# Changing a minibinder against a Streptomyces acyl carrier protein

The target was an acyl carrier protein from Streptomyces.

Target sequence: MVEKSADVLTPGPDGSAITPRAQPGPAAAAVERELAAVLADVVHTEHVPPDSHFFTDLGANSLVMAQFCARVRKRADLPSVSMKDIYRHPTIRDLAAALADASPAGTAT

Starting binder sequence: SDEIEEIIEELIDALEEMLDELSREEVFEIIDLVQRLARRLSRRRRRRIYRRLNRILDRFQRRINNN

Here is the predicted structure of the unmutated complex.
């Protein structure tokens, strides 16, 4: 059971900027896995494929995705996600990549 | 109810910032969703939500009203 991947070390967008942005690839993969796990819980499924489109493939709606954003915000080990991010990056893979590239000033850059 | 307000705020924030980027269908869907969720709030909280929504609807109406 993967309960605390990346629990460590990515302090963060909430104003504790200890970890530099040294490796976007591995960090993006960890974020991708955790975001997929949170979304799977929100939509009551065992697995969310990272390439599945939230709205057309997974059948989510804006309510479901707003719930996802709220749940991710409660995770201190994950970057915050807004509905703007959801509409612009409508798969877990695209979302995780975008979050890794645009790291908030509170993270590293 | 706290989660409901957070959801409403996320939806309104997205609507406000992305009005030009969202399709008309998405805008109407978000507006309808906010109204449905707001019915679950107290009257005072619902009025606050509707004030924000009305400002956005005013902007949106102007954009589609070039008739």
């Amino acid at each position: 059971m993967v309960e605390k991947s990346a629990d460590v070390l990515t302090p963060g967008p909430d104003g504790s900027a200890i970890t530099p942005r040294a490796q976007p690839g591995p960090a993006a993969a960890a974020v991708e896995r955790e975001l997929a796990a949170v979304l799977a819980d929100v939509v009551h499924t065992e697995h969310v494929p990272p390439d599945s489109h939230f709205f057309t493939d997974l059948g989510a709606n804006s309510l479901v995705m707003a719930q996802f954003c709220a749940r991710v915000r409660k995770r201190a080990d994950l970057p915050s996600v807004s509905m703007k991010d959801i509409y612009r990056h409508p798969t877990i893979r695209d979302l995780a990549a975008a979050l890794a590239d645009a790291s908030p000033a509170g993270t590293a850059t | 109810s706290d989660e409901i307000e957070e959801i409403i705020e996320e939806l309104i924030d997205a609507l406000e910032e992305m009005l030009d980027e969202l399709s008309r269908e998405e805008v109407f869907e978000i507006i309808d969703l906010v109204q449905r969720l707001a019915r679950r709030l107290s009257r005072r909280r619902r009025r606050r939500i509707y004030r924000r929504l009305n400002r956005i609807l005013d902007r949106f109406q102007r954009r589609i009203n070039n008739n």

All structures and binding changes described here were computed, and none was measured.

## Around target Tyr87 and Met83

The first candidate, L22A, shortened a binder loop leucine that rested against target Tyr87. The binder's predicted hold on the target was weaker, and the starting design remained the parent sequence. No reliable bound arrangement emerged. Alanine may have been too small to cover the tyrosine ring or support the loop.

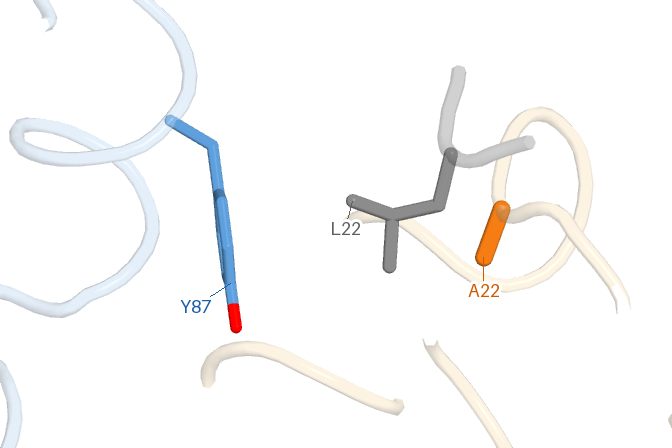
L22A beside target Tyr87, with the old side chain in gray, the new one in orange and target residues in blue. Throughout, dashed lines are the polar contacts of just the one model drawn; the text follows the consensus of the predictions, so the two can differ.

L11R/E21R/L33M changed three binder residues. Leu11 had touched target Ser62, Ala66 and Met83, Glu21 had formed a salt bridge with target Arg88, and Leu33 had lain against target Ser62 and Leu63. The effect on computed binding was a reduction, and the binder's placement was uncertain. Burying a charge at position 11 or setting arginine opposite arginine could each have been costly, but the changes were not separated.

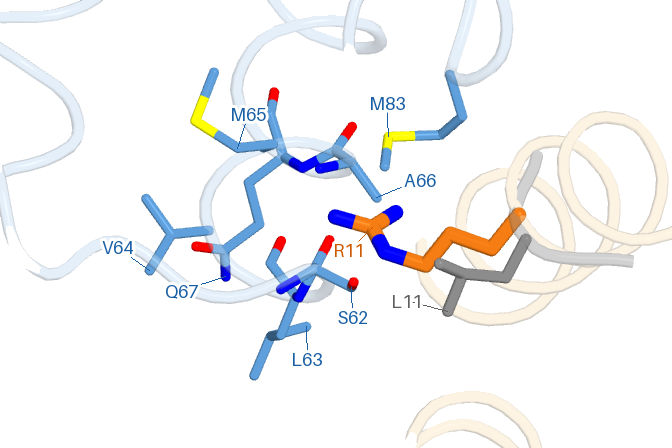
L11R, laid onto the parent's pose, near target Ser62, Ala66 and Met83.

M18T replaced a methionine in the binder's first helix that reached target Lys84, Tyr87 and Arg88. This change impaired predicted binding and gave no trustworthy model of the complex. Threonine is short and partly polar, so it probably could not cover the surface spanned by a long, flexible methionine.

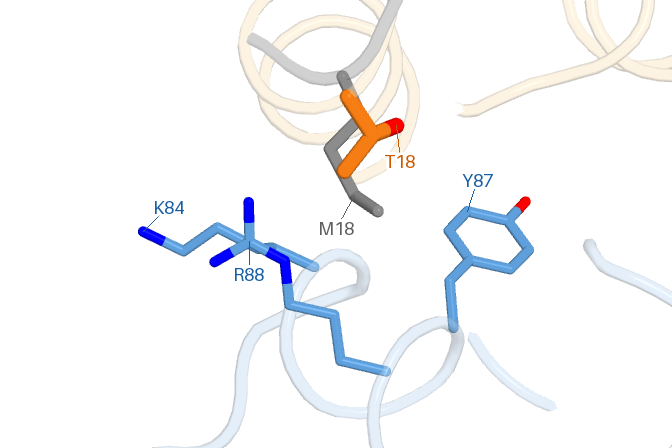
M18T with target Lys84, Tyr87 and Arg88.

M18W/E21Q/I30V put a large ring in place of that methionine, removed the charge that paired binder Glu21 with target Arg88, and trimmed binder Ile30, which touched target Tyr87. The modelled hold was weaker, again without a dependable pose. Crowding by tryptophan, a missing charge pair and thinner packing were all possible causes.

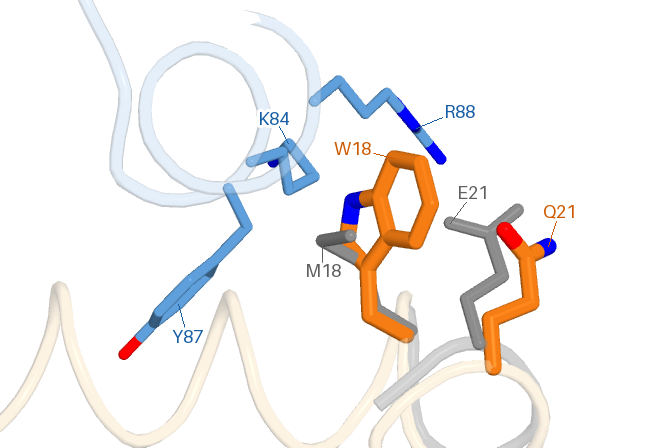
M18W and E21Q, laid onto the parent's pose, with target Lys84, Tyr87 and Arg88.

## Facing target Ser62, Leu63 and Ala66

L33I exchanged a leucine for its isomer in the binder's second helix, where it met target Ser62 and Leu63. The effect on predicted binding was a large improvement, and this candidate became the parent sequence. Ile33 touched the same residues. Binder Glu29 gained a hydrogen bond to target Ser62, while binder Ile7 and Leu37 lost contact with target Leu63. Isoleucine branches closer to the backbone and may have seated the helix better, although these contacts hardly explained so large a gain.

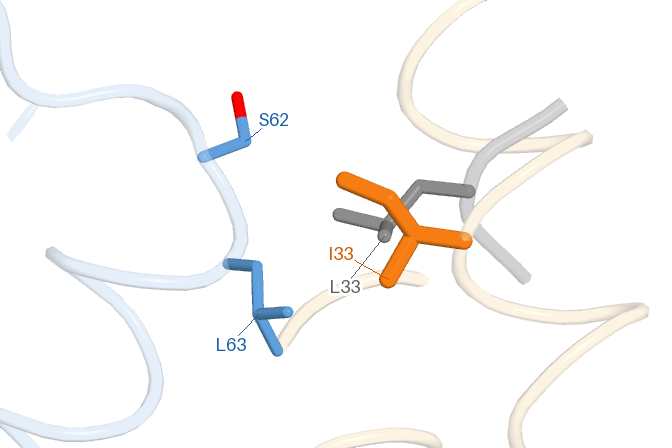
L33I against target Ser62 and Leu63.

L11P placed proline in the binder's first helix, where leucine contacted target Ser62, Ala66 and Met83. It severely impaired computed binding, and no convincing complex formed. Proline cannot donate the backbone hydrogen bond that a helix needs, so it probably distorted the helix as well as removing the leucine's packing.

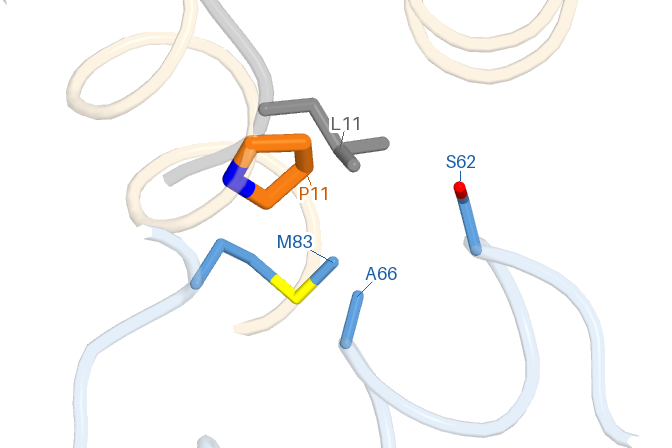
L11P near target Ser62, Ala66 and Met83.

## Beside target Lys84

A14V/E17K/L22F altered binder Ala14, which touched target Met83, binder Glu17, which lay along target Lys84 and formed a salt bridge with it, and binder Leu22, next to target Tyr87. The predicted hold was much weaker, and the pose was unresolved. Lysine facing lysine could have been repulsive, and either larger nonpolar residue could have crowded the interface. No single change could be blamed.

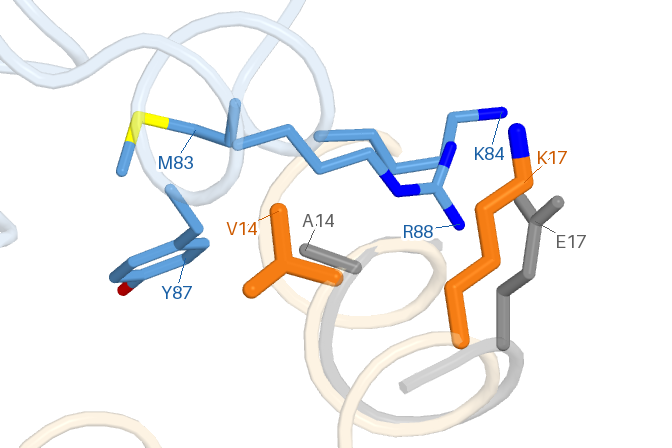
A14V and E17K, laid onto the parent's pose, with target Met83, Lys84, Tyr87 and Arg88.

E17V on its own removed the binder glutamate's charge opposite target Lys84. The effect on modelled binding was about neutral, and the parent was kept. Val17 still leaned on the lysine, without the salt bridge. That pair apparently contributed little, as is common when water competes for exposed charges.

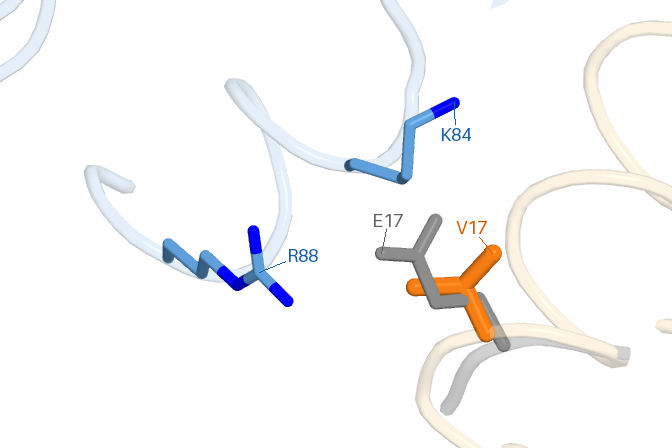
E17V with target Lys84 and Arg88.

## Along the target helix bearing Ala70

E6H replaced a binder glutamate that only grazed target Ala70 and Arg73. The change impaired predicted binding. Yet His6 settled against both residues and formed a hydrogen bond to the arginine, so the added contacts did not explain the result. Losing a negative charge near this basic stretch of the target may have outweighed them.

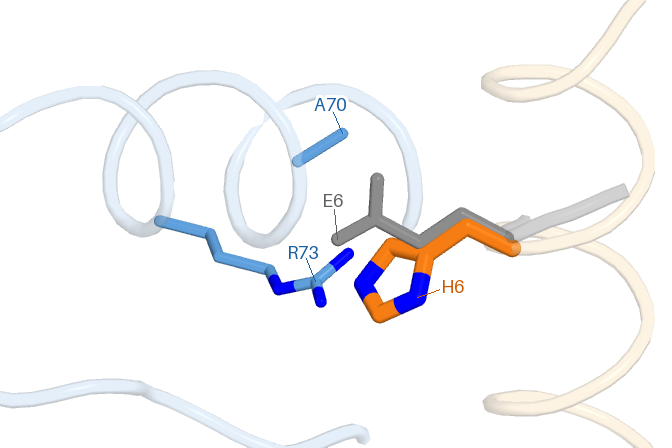
E6H with target Ala70 and Arg73.

E10V removed a well-connected binder glutamate, which formed a salt bridge with target Arg73, touched target Ser82 and hydrogen-bonded to the backbone of target Met83. The binder's computed hold was much stronger, and the change was carried into the parent sequence.

Val10 nestled among target Ala66, Cys69, Ala70 and Met83. Binder Glu3 switched its salt bridge from target Lys74 to Arg71, and binder Glu6 paired with Lys74. Binder Leu11 lost contact with target Met83, and the hydrogen bond from binder Glu29 to target Ser62 disappeared. The likely lesson was that a compact nonpolar side chain suited this hydrophobic patch better than a charge, which is costly to strip of water even when it finds polar partners.

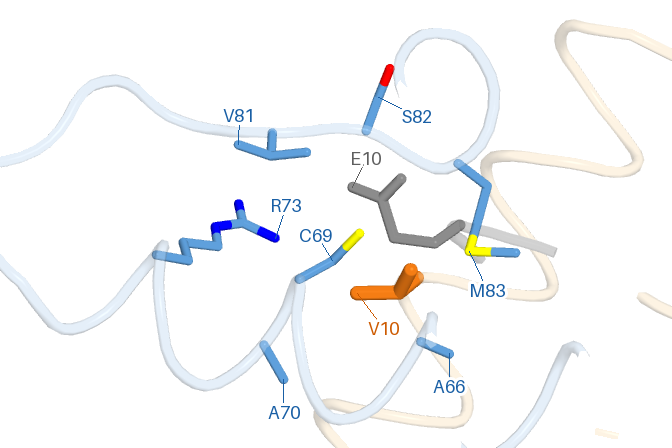
E10V among target Ala66, Cys69, Ala70, Arg73, Ser82 and Met83.

I7V/L11F/L22F shortened binder Ile7, which touched target Gln67, and put aromatic rings at binder Leu11 and Leu22, which touched target Ala66 and Tyr87 respectively. The effect on predicted binding was a large reduction. The binder shifted, with Val7 on target Ala66 and Gln67, Phe11 on target Ser62, Leu63 and Ala66, and Phe22 on target Tyr87. Binder Glu6 moved onto target Ala70 and lost its salt bridge to Lys74. Binder Glu21 also parted from target Arg88, and binder Ile33 from target Ser62. The rings may have pushed the helices out of position, though their effects were not isolated.

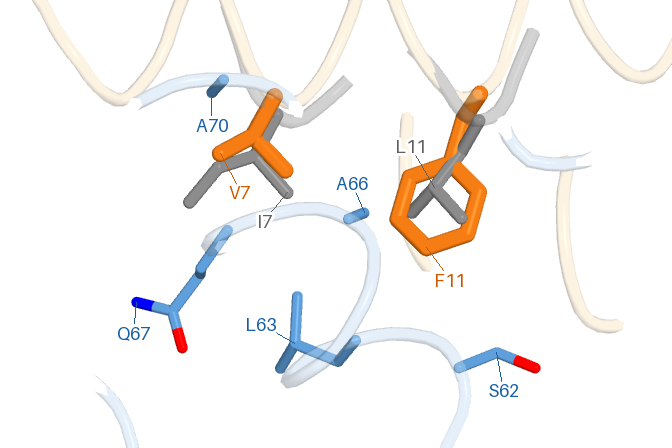
I7V and L11F with target Ser62, Leu63, Ala66, Gln67 and Ala70.

## The Met83 and Lys84 side, and positions off the interface

E17D shortened binder Glu17, which in this parent rested on target Lys84 without a salt bridge. It did not appreciably move computed binding and was not retained. Asp17 only brushed the lysine, suggesting that close packing here was dispensable.

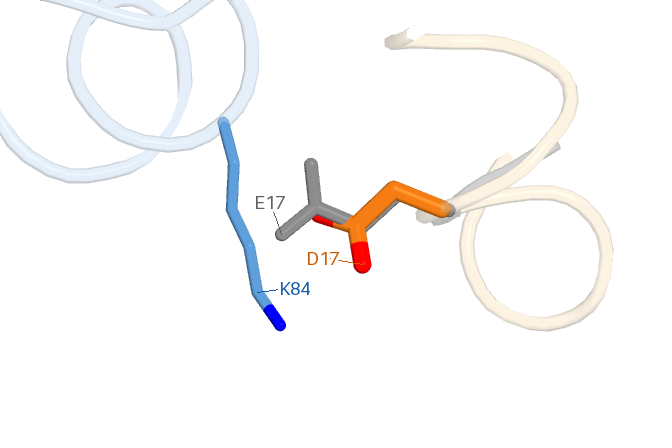
E17D beside target Lys84.

I8A/A14G/L22M changed binder Ile8, which had no consistent target contact, binder Ala14, against target Met83, and binder Leu22, against target Tyr87. The predicted hold was stronger, and all three changes entered the parent sequence. Neither Ala8 nor Met22 touched the target steadily, and Gly14 only skimmed target Met83. Binder Met18 now reached that methionine, while binder Ile33 lost contact with target Ser62.

Removing the methyl group at position 14 may have made room for closer packing, but no change could be credited alone. The result also suggested that direct contact between binder position 22 and target Tyr87 was optional, so the earlier cost of L22A may have had more to do with supporting the loop.

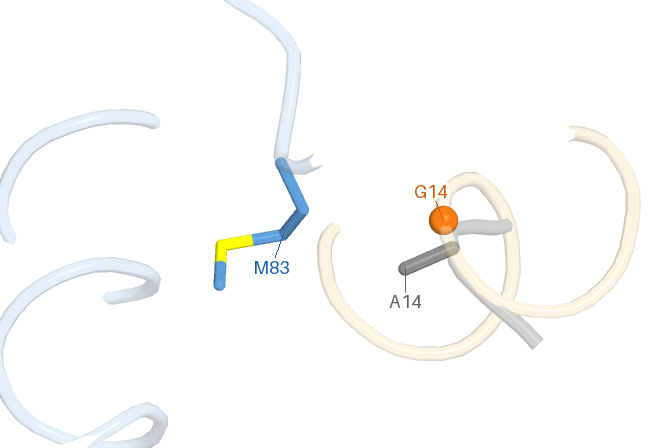
A14G beside target Met83.

F28I replaced a phenylalanine in the binder's second helix that made no lasting contact with the target. The effect on modelled binding was roughly neutral, and the parent stood. Ile28 also stayed clear of the target, which probably explained the tolerance.

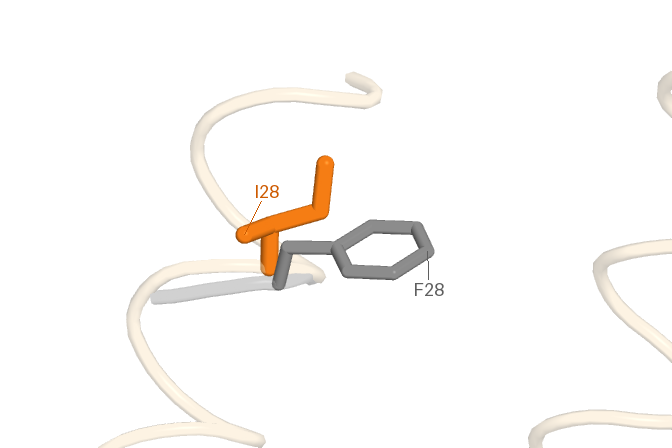
F28I, with no target residue close enough to be drawn.

I64L changed a residue in the binder's third helix, also away from the target. It left predicted binding about where it was and was not adopted. Leu64 found no regular partner on the target, and so similar a side chain presumably left the fold undisturbed.

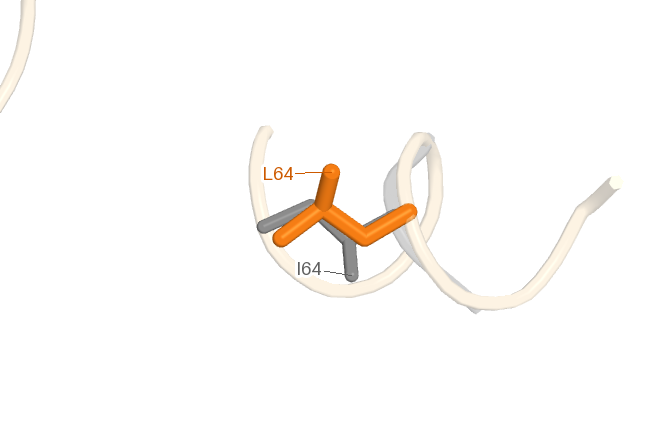
I64L, with no target residue near enough to appear.

E17D was then tried in the updated parent, where binder Glu17 still lay against target Lys84. The computed hold was essentially unchanged, so glutamate stayed. This time Asp17 was linked to the lysine by a hydrogen bond involving the backbone. Together with E17V, this suggested that the exact form of the contact mattered little.

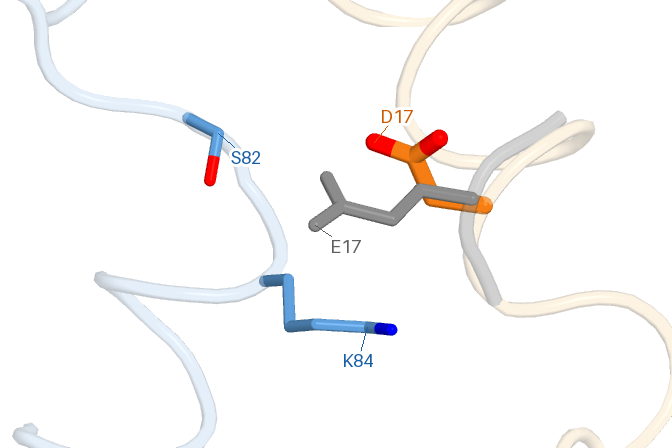
E17D with target Ser82 and Lys84.

## The Cys69 patch and the charged rim

E6L/V10I/L37H changed binder Glu6, paired with target Lys74, binder Val10, seated on target Ala66, Cys69, Ala70 and Met83, and binder Leu37, against target Leu63. The effect on predicted binding was a reduction.

Leu6 lay on target Ala70 and Arg73, Ile10 kept valine's partners and added Arg73, and His37 still touched target Leu63. Binder Glu3 gained a salt bridge to target Lys74, and binder Ile30 reached target Ser62. However, binder Asp13 and Glu21 lost their salt bridges to target Arg73 and Lys84, and binder Met18 left target Met83. As with E6H, losing the acid at position 6 may have hurt, but so might extra bulk at 10 or a polar ring at 37.

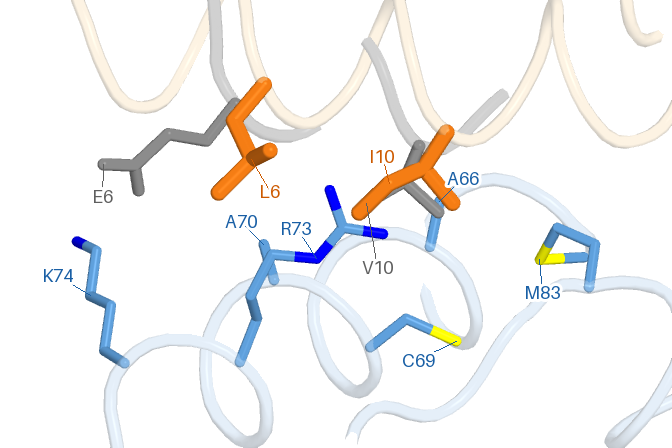
V10I and E6L with target Ala66, Cys69, Ala70, Arg73, Lys74 and Met83.

V10L/M18Y/I33W enlarged three binder residues: Val10 on that same patch, Met18 across target Met83, Lys84 and Tyr87, and Ile33 on target Leu63. The combination impaired modelled binding. Leu10 touched only target Cys69 and Ala70, Tyr18 kept only target Tyr87, and Trp33 met target Asn61 and Leu63.

Binder Glu6 paired with target Arg73, and binder Leu11 and Met22 reached target Leu63 and Tyr87 respectively. Meanwhile, the salt bridges from binder Glu3, Asp13 and Glu21 were lost. The added bulk plausibly kept the binder from seating closely, though the responsible residue remained unknown.

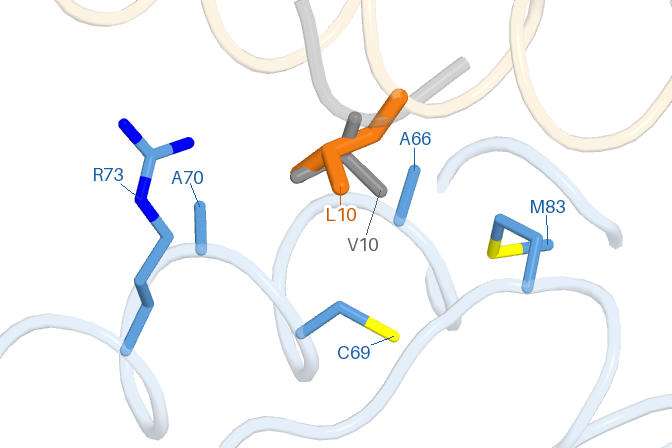
V10L with target Ala66, Cys69, Ala70, Arg73 and Met83.

E21T removed the binder glutamate that now formed a salt bridge with target Lys84. The predicted hold was about the same, and the parent was retained. Thr21 had no persistent contact with the target, so this peripheral charge pair also seemed expendable.

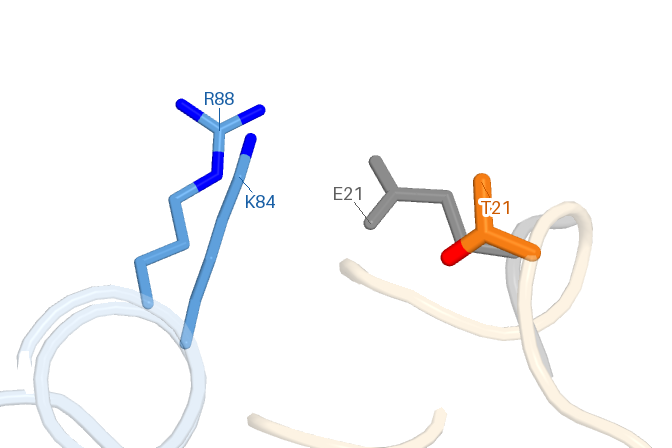
E21T near target Lys84 and Arg88.

## What this target wants from a binder

The best design carried I8A/E10V/A14G/L22M/L33I. It was predicted to bind far better than the starting design, with a confidently modelled interface.

Final binder sequence: SDEIEEIAEVLIDGLEEMLDEMSREEVFEIIDIVQRLARRLSRRRRRRIYRRLNRILDRFQRRINNN

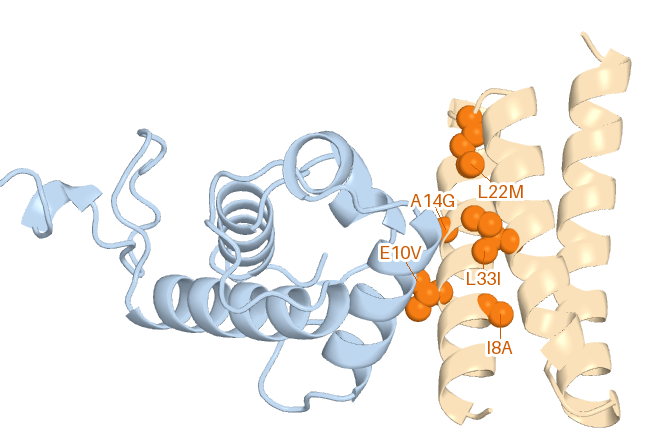
The whole final complex, with the target in pale blue, the binder in pale orange and side chains that differ from the start as orange spheres.

The predictions favored a nonpolar center built from side chains of moderate size. The clearest gains came from binder Val10, on target Ala66, Cys69, Ala70 and Met83, and binder Ile33, on target Leu63. Binder Ile7 and Leu11 covered target Ala66 and its neighbors, binder Leu37 shared target Leu63, and a long, flexible Met18 in the binder spanned target Met83, Lys84 and Tyr87. A very small residue at binder position 14 appeared suitable, although glycine was only tried in combination.

Around that center, the models favored acidic binder residues facing the target's basic rim: Glu3 with Arg71, Glu6 with Lys74 and Asp13 with Arg73. Of these, only position 6 was changed alone, and replacing its acid lowered predicted binding. Binder positions 17 and 21 tolerated the loss of their charges, and positions 28 and 64 accepted other nonpolar residues.

The predictions argued against glutamate at binder position 10, proline at 11, histidine at 6, threonine at 18 and alanine at 22. Less certainly, since the evidence came from combined changes, they discouraged aromatic rings at 11, 18, 22 and 33, anything larger than valine at 10, and positive charges at 11, 17 and 21. Overall, they favored a close fit on the target's hydrophobic surface over simply adding contacts.